# Minibinder mutations against a Fulvivirga HAD-IB family hydrolase

Target, the Fulvivirga HAD-IB family hydrolase: MTQNLALFDFDGTITSTDTFIKFIQFAKGSAKLFIGFALLSPYLILMKLKVYPNWKAKEKVMSFFFGGMSVSEFNRLGASFAKNEIPKYVKDSAMERLKFHKTNEDKIIIVSASFENWISDWAKDHCDLLLATRVEVNENKLTGKIMGANCYGIEKVNRLKEVIDIDEFATIHAYGDSRGDKEMLDLATYANFRSFN

Starting binder: QSLSEAQYKKFAKEQKKQQKKILKLKKKSDDDDDDGDDDKIIRKLNNKLYQKEMKKEEAKDDKKFLKVLKKVLKNFDPETIFKFIDSLKLR

This is the structural model for those sequences.
Amino acid sequence: MTQNLALFDFDGTITSTDTFIKFIQFAKGSAKLFIGFALLSPYLILMKLKVYPNWKAKEKVMSFFFGGMSVSEFNRLGASFAKNEIPKYVKDSAMERLKFHKTNEDKIIIVSASFENWISDWAKDHCDLLLATRVEVNENKLTGKIMGANCYGIEKVNRLKEVIDIDEFATIHAYGDSRGDKEMLDLATYANFRSFN
Amino acid sequence: QSLSEAQYKKFAKEQKKQQKKILKLKKKSDDDDDDGDDDKIIRKLNNKLYQKEMKKEEAKDDKKFLKVLKKVLKNFDPETIFKFIDSLKLR
Repeated sequence: MTQNLALFDFDGTITSTDTFIKFIQFAKGSAKLFIGFALLSPYLILMKLKVYPNWKAKEKVMSFFFGGMSVSEFNRLGASFAKNEIPKYVKDSAMERLKFHKTNEDKIIIVSASFENWISDWAKDHCDLLLATRVEVNENKLTGKIMGANCYGIEKVNRLKEVIDIDEFATIHAYGDSRGDKEMLDLATYANFRSFN
Repeated sequence: QSLSEAQYKKFAKEQKKQQKKILKLKKKSDDDDDDGDDDKIIRKLNNKLYQKEMKKEEAKDDKKFLKVLKKVLKNFDPETIFKFIDSLKLR
């Protein structure tokens, strides 16, 4: 009995939007979102020009909006967002594909650069395992830094290899939408790039 | 909650269609290094296809970002700011 594997990126793949932006808007409002992105724009522009690392820009954003917030409040906001907002952004075609893999008894893993705190409560009902970016916590408060590595690019593969043996699966399906998914897509028997509407 | 038989057949048909499309591109490819491992060959061709598409889409994303960046530097209004934020694709 050889099981198949289904690997899903989250933002831009399962969702129609970047949930990081939507979570900030949910938690802090549009006015603070505008102010923060304006102030951080030099780092974000340099990130987009591929001169500044994505993970460093991401820490700047996390520090600005959530640095010093208690982890319990962050998790409460994350759970509320996952329950009340994420369903609005989920693509119908992605849901149908998740249901197909579930009916087929494939092992379903969501592998996301998003922070697990705001997707976990949604993801737990739709996959066997979530591998996502983790927040650094000091004295029960967010530092604004990432704990470990950003779950992006090769790190997606590193995280997968920590929890599964790739060679045990008959067929590997992978779904992604960006360069952050390249190495995960390289693992697949059937790689699907931007395949959901 | 579970897929109907018709939906299951539809997805299985789509999977076969994708496999045929990959094999058709194999025949057009200059990669004739075929040692009989169909899974290896399909993976290799699939990797070439999505990587080509990925580069094309990244070029489109970069072009869109630069266009929006130019607009936000000239017009600092809420709609243009939202477009700039969306164009960053912060993940």

All structures and outcomes here are computed predictions, and none has been tested experimentally.

## M54L/F82A/I85A

M54L/F82A/I85A is predicted to weaken binding relative to the starting design, which remains the reference. In binder helix 2, L54 keeps methionine's contacts with target R179, K182 and F193. In helix 3, A82 loses target F34, and A85 keeps I21 and F37 but loses L33 and F34. Alanine probably leaves this hydrophobic patch poorly covered.

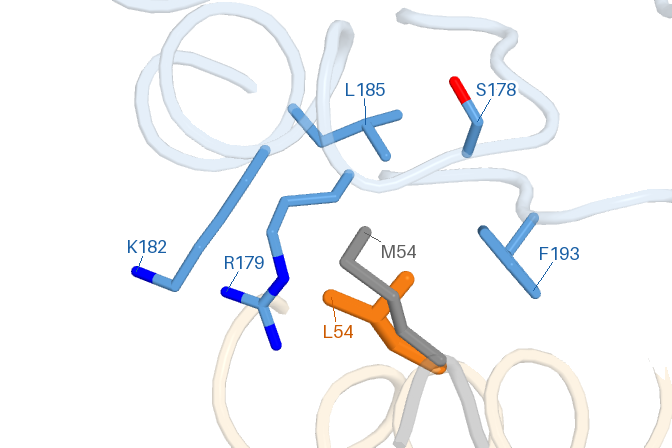
M54L beside target R179, K182 and F193, with the old side chain gray, the new one orange and target residues blue. The close-ups each come from a single predicted structure, whose polar contacts are dashed; the text follows the consensus of the predictions, so the two can differ.

## E53D/M54I/F82M

E53D/M54I/F82M leaves predicted binding about the same and is not kept. Binder D53 still rests on target F193, I54 preserves methionine's contacts, and M82 covers target L33 as well as F34. Similar side chains appear to do similar jobs here.

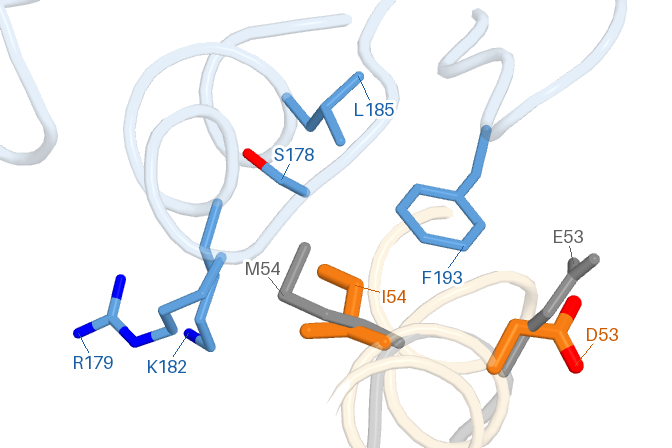
M54I and E53D near target R179, K182 and F193.

## M54A/E58D/L69W

M54A/E58D/L69W is predicted to be strongly unfavorable for binding. Binder A54 retains target F193 but no longer reaches R179 or K182, suggesting that this site needs more bulk. D58 gains a salt bridge to target R179. W69 touches target I45 as leucine did, while binder F65 loses that contact.

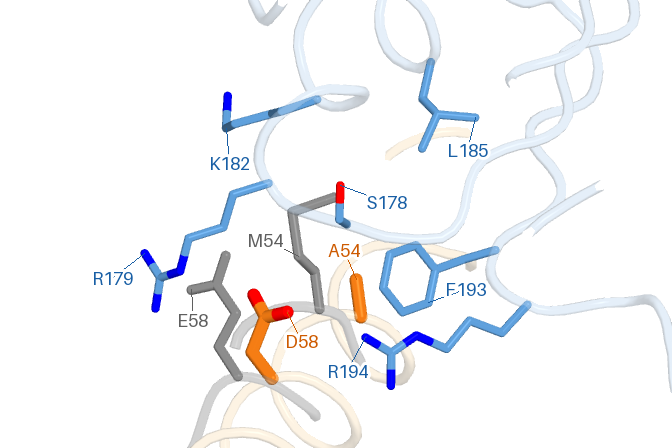
M54A and E58D near target R179, K182 and F193.

## L3M/N46I/F65L

Following L3M/N46I/F65L, the binder is expected to bind far more weakly. In the reference, binder L3 lies against target K99 and F100, N46 against A191, and F65 against I45 and K48. The variant cannot be placed reliably on the target, so its contacts offer no explanation.

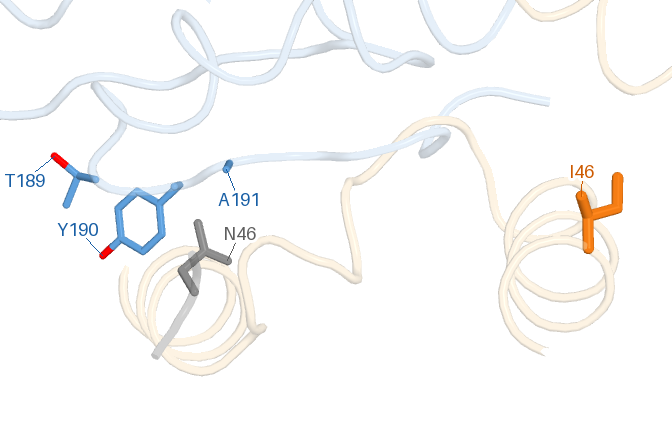
N46I near target T189, Y190 and A191, with the variant laid onto the earlier design's pose.

## Y8V/E57D/L88F

Predicted affinity decreases following Y8V/E57D/L88F. In binder helix 1, V8 loses tyrosine's contacts with target F100 and T103. D57 keeps the salt bridge to target R194. Where L88 sits between target F37 and L44, F88 trades F37 for I45 and M47, so the ring may fit this site less well.

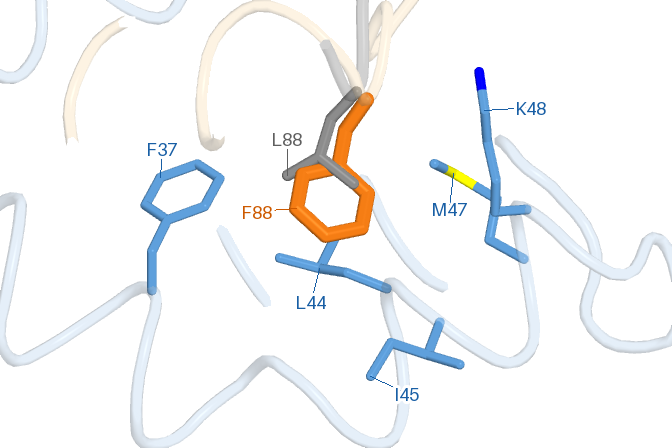
L88F among target F37, L44, I45 and M47.

## Y8D/F84Y/D86E

Given Y8D/F84Y/D86E, the binder is predicted to bind better, and this variant becomes the reference. In helix 3, Y84 exchanges packing on target I45 for a hydrogen bond to S41, using its added hydroxyl. The longer E86 reaches target I21, whereas aspartate only grazed D18. Either could contribute. Binder D8 and L3 both lose their hold on target F100, so that packing looks dispensable.

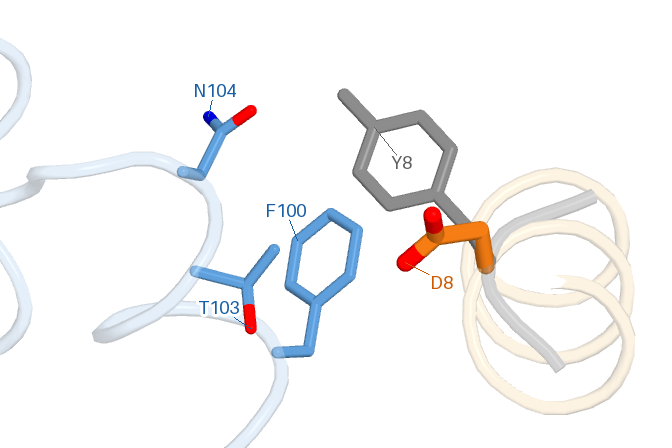
Y8D near target F100, T103 and N104.

## E57D/F65Q/I81V

E57D/F65Q/I81V is predicted to weaken binding greatly. Binder D57 retains target F193 and R194, V81 retains F34, and Q65 adds a hydrogen bond to K48. Elsewhere, binder Y84 loses its bond to target S41, F82 leaves F34, and E53 leaves F193. The mutated residues' own contacts do not explain the drop.

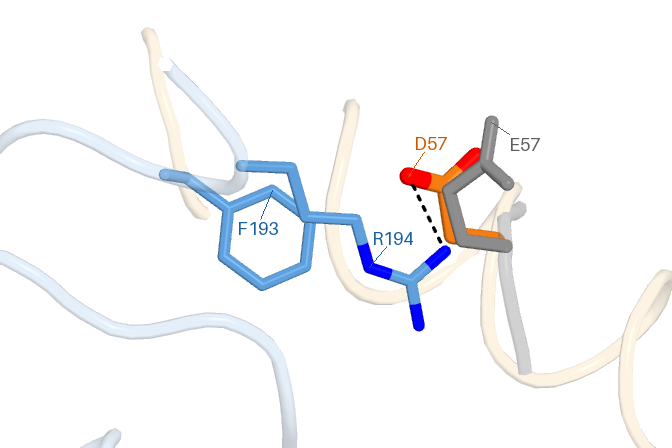
E57D beside target F193 and R194.

## E53K/E58M/D61F

E53K/E58M/D61F makes modelled binding much worse, with no dependable placement of the binder. In the reference, binder E53 touches target F193, E58 touches R179, and D61 forms a salt bridge with R194. Removing these acids and adding a lysine plausibly spoils the charge match between helix 2 and the target's arginines.

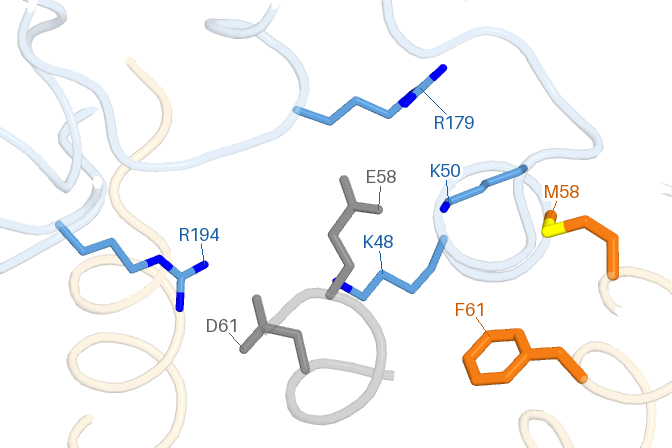
D61F and E58M near target K50, R179 and R194, with the variant laid onto the earlier design's pose.

## F11T/L69V/R91F

F11T/L69V/R91F is computed to be strongly unfavorable for binding. The binder's terminal R91 forms salt bridges with target D18 and D177 and a hydrogen bond to the D11 backbone. F91 packs against target F20, A113 and W118, among others, but cannot pair with the acids, a likely cost. Binder T11 loses target F100, and V69 gives up a marginal contact with I45.

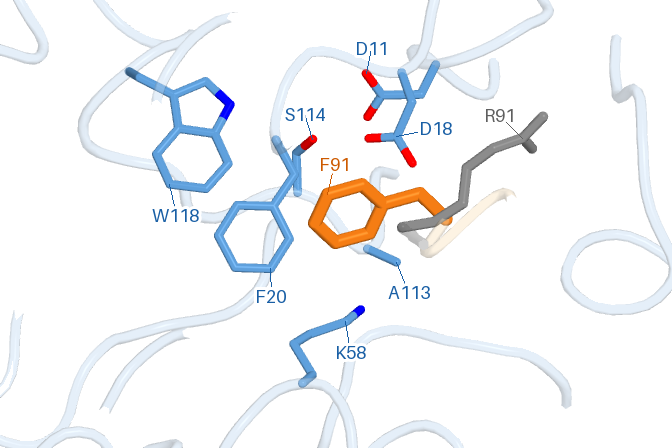
R91F among target D11, D18, F20 and W118.

## D61E/F82M/L88R

Following D61E/F82M/L88R, the binder is predicted to bind far more weakly, and its position is uncertain. Binder E61 keeps the charge that pairs with target R194, and M82 appeared earlier in a neutral variant. Suspicion falls mainly on R88, which replaces a leucine against the hydrophobic target residues F37 and L44 with a charge, though it is not tested alone.

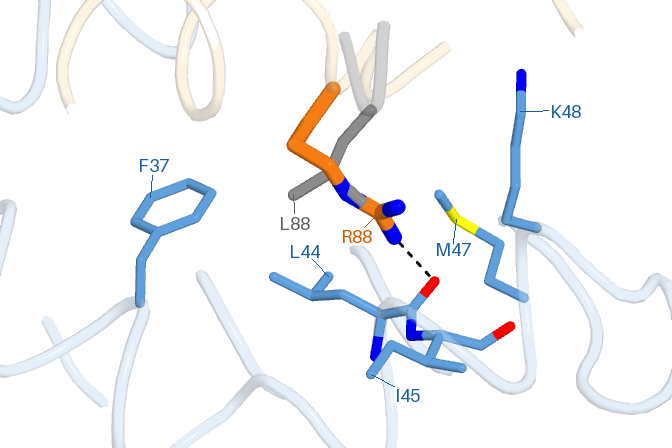
L88R near target F37, L44 and M47.

## D39N/R43K/K89Q

Predicted affinity increases following D39N/R43K/K89Q, and this variant becomes the reference. In helix 2, binder R43 only skims target residues 186–189, whereas K43 packs along L187, A188 and T189 and hydrogen-bonds to the L187 backbone. N39 gains only faint contacts. In the binder's tail, Q89 removes a positive charge near target R194 and hydrogen-bonds to K48. Closer packing and less repulsion may both help.

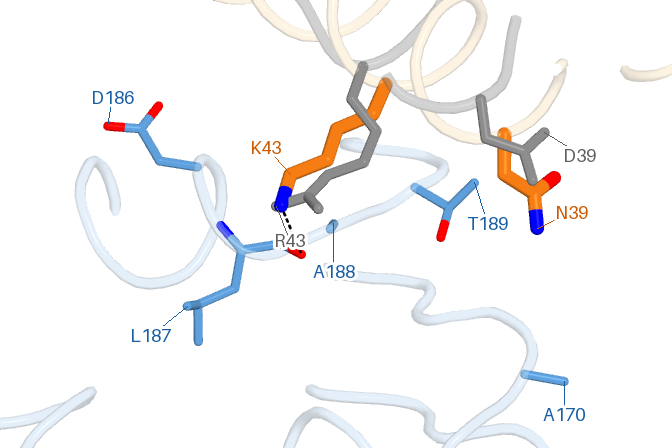
R43K and D39N near target A170, L187, A188 and T189.

## E53Y/F82L/Q89N

Given E53Y/F82L/Q89N, the binder is predicted to bind worse. Binder Y53 still contacts target F193, but L82 only brushes L33 and F34, where phenylalanine packs. N89 loses the hydrogen bond to target K48, perhaps because it is shorter. Binder R91 also loses its salt bridge to target D18.

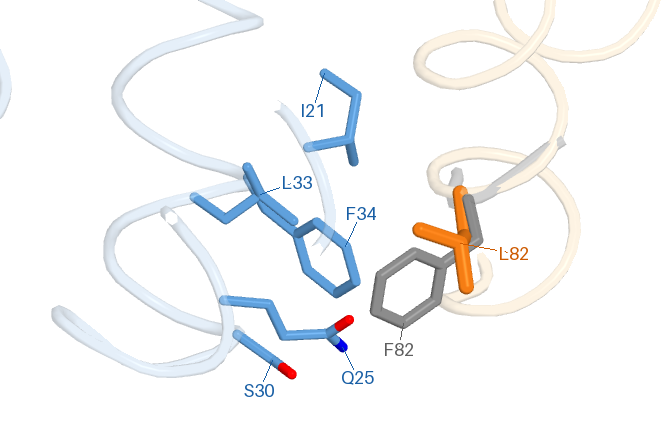
F82L near target I21, L33 and F34.

## F11S/F82M/I85M

F11S/F82M/I85M is predicted to leave binding roughly as it is, and the reference stands. Binder M85 matches isoleucine's contacts with target I21, L33, F34 and F37, while M82 keeps F34. S11 loses target R97, F100 and H173, and binder E14 loses its salt bridge to R97. This again suggests that helix 1 contributes little.

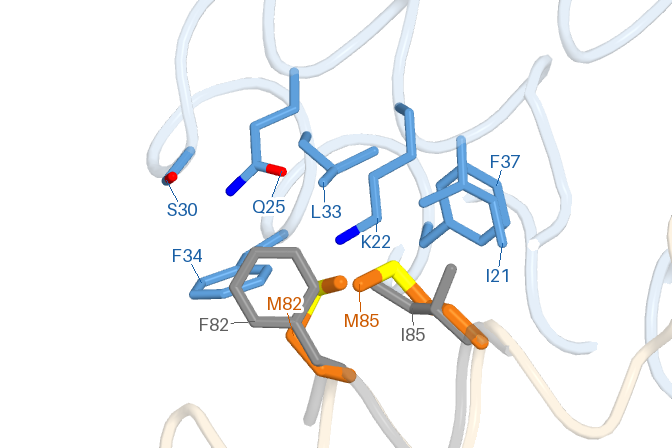
I85M and F82M near target I21, L33, F34 and F37.

## D8F/I81Q/L90H

D8F/I81Q/L90H makes predicted binding much worse. Binder L90 nestles among target F20, F37, M47, K58 and V61, while the more polar H90 retains only M47. Q81 largely loses isoleucine's contact with target F34. Polar groups probably suit these hydrophobic sites poorly, and F8 regaining target F100 and T103 does not compensate.

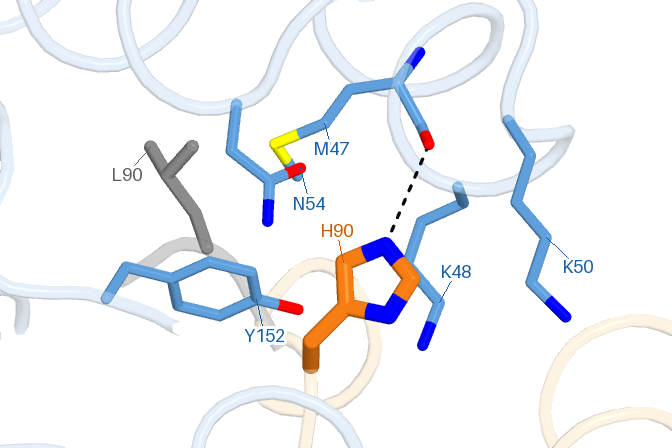
L90H near target M47, K48 and N54, with the old binder laid onto the new pose.

## Y50L/F65Y/Q89E

Y50L/F65Y/Q89E is predicted to be strongly unfavorable for binding. Binder Y50 hydrogen-bonds to target D186 and the K182 backbone, which L50 cannot do, although it still touches L185. Y65 keeps target K48 but loses I45. E89 loses the bond to target K48 and places an acid near D18. Any of these changes could contribute.

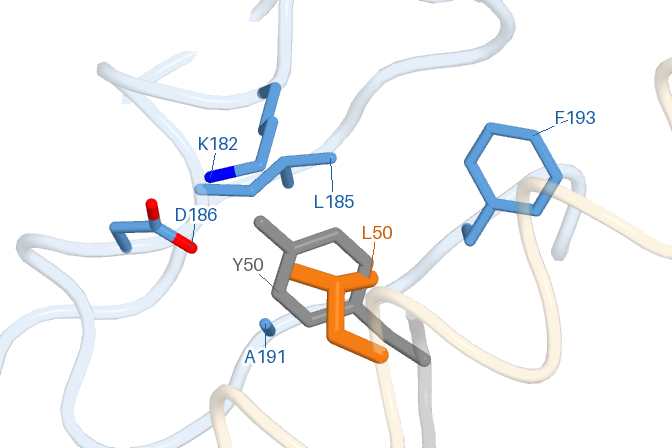
Y50L near target K182, L185, D186 and F193.

## Final design

The best design carries Y8D/D39N/R43K/F84Y/D86E/K89Q. It is predicted to bind far better than the start, with a confidently modelled interface.

Final binder: QSLSEAQDKKFAKEQKKQQKKILKLKKKSDDDDDDGDDNKIIKKLNNKLYQKEMKKEEAKDDKKFLKVLKKVLKNFDPETIFKYIESLQLR

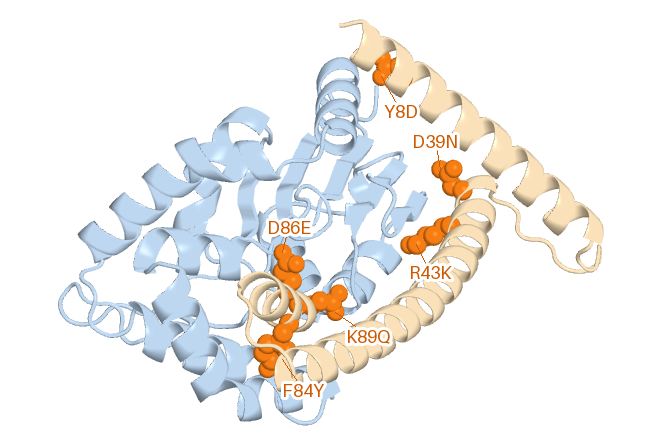
The final complex, with the target pale blue, the binder pale orange and side chains that differ from the start as orange spheres.

## What the predictions favor

Because mutations come in groups, preferences at single positions are inferences. On binder helix 3 and the tail, the predictions favor hydrophobic side chains at 81, 82, 85, 88 and 90, covering target F20, I21, L33, F34, F37 and L44. Methionine appears tolerated at 82 and 85, while leucine is preferred at 88 and 90. Around this patch, they favor binder Y84 toward target S41, E86 against I21, Q89 toward K48, and R91 pairing with D18 and D177.

On binder helix 2, they favor K43 along target L187–T189, Y50 bonding to K182 and D186, and methionine or isoleucine at 54. Binder E57, E58 and D61 suit target R179 and R194. Every variant replacing binder F65, beside target I45 and K48, is predicted to fare far worse. Helix 1 contacts appear to matter less.

The predictions argue against alanine at packed sites, polar or charged residues in the hydrophobic patch, removal of the acids facing the target's arginines, and loss of the polar groups on binder Y50 and R91.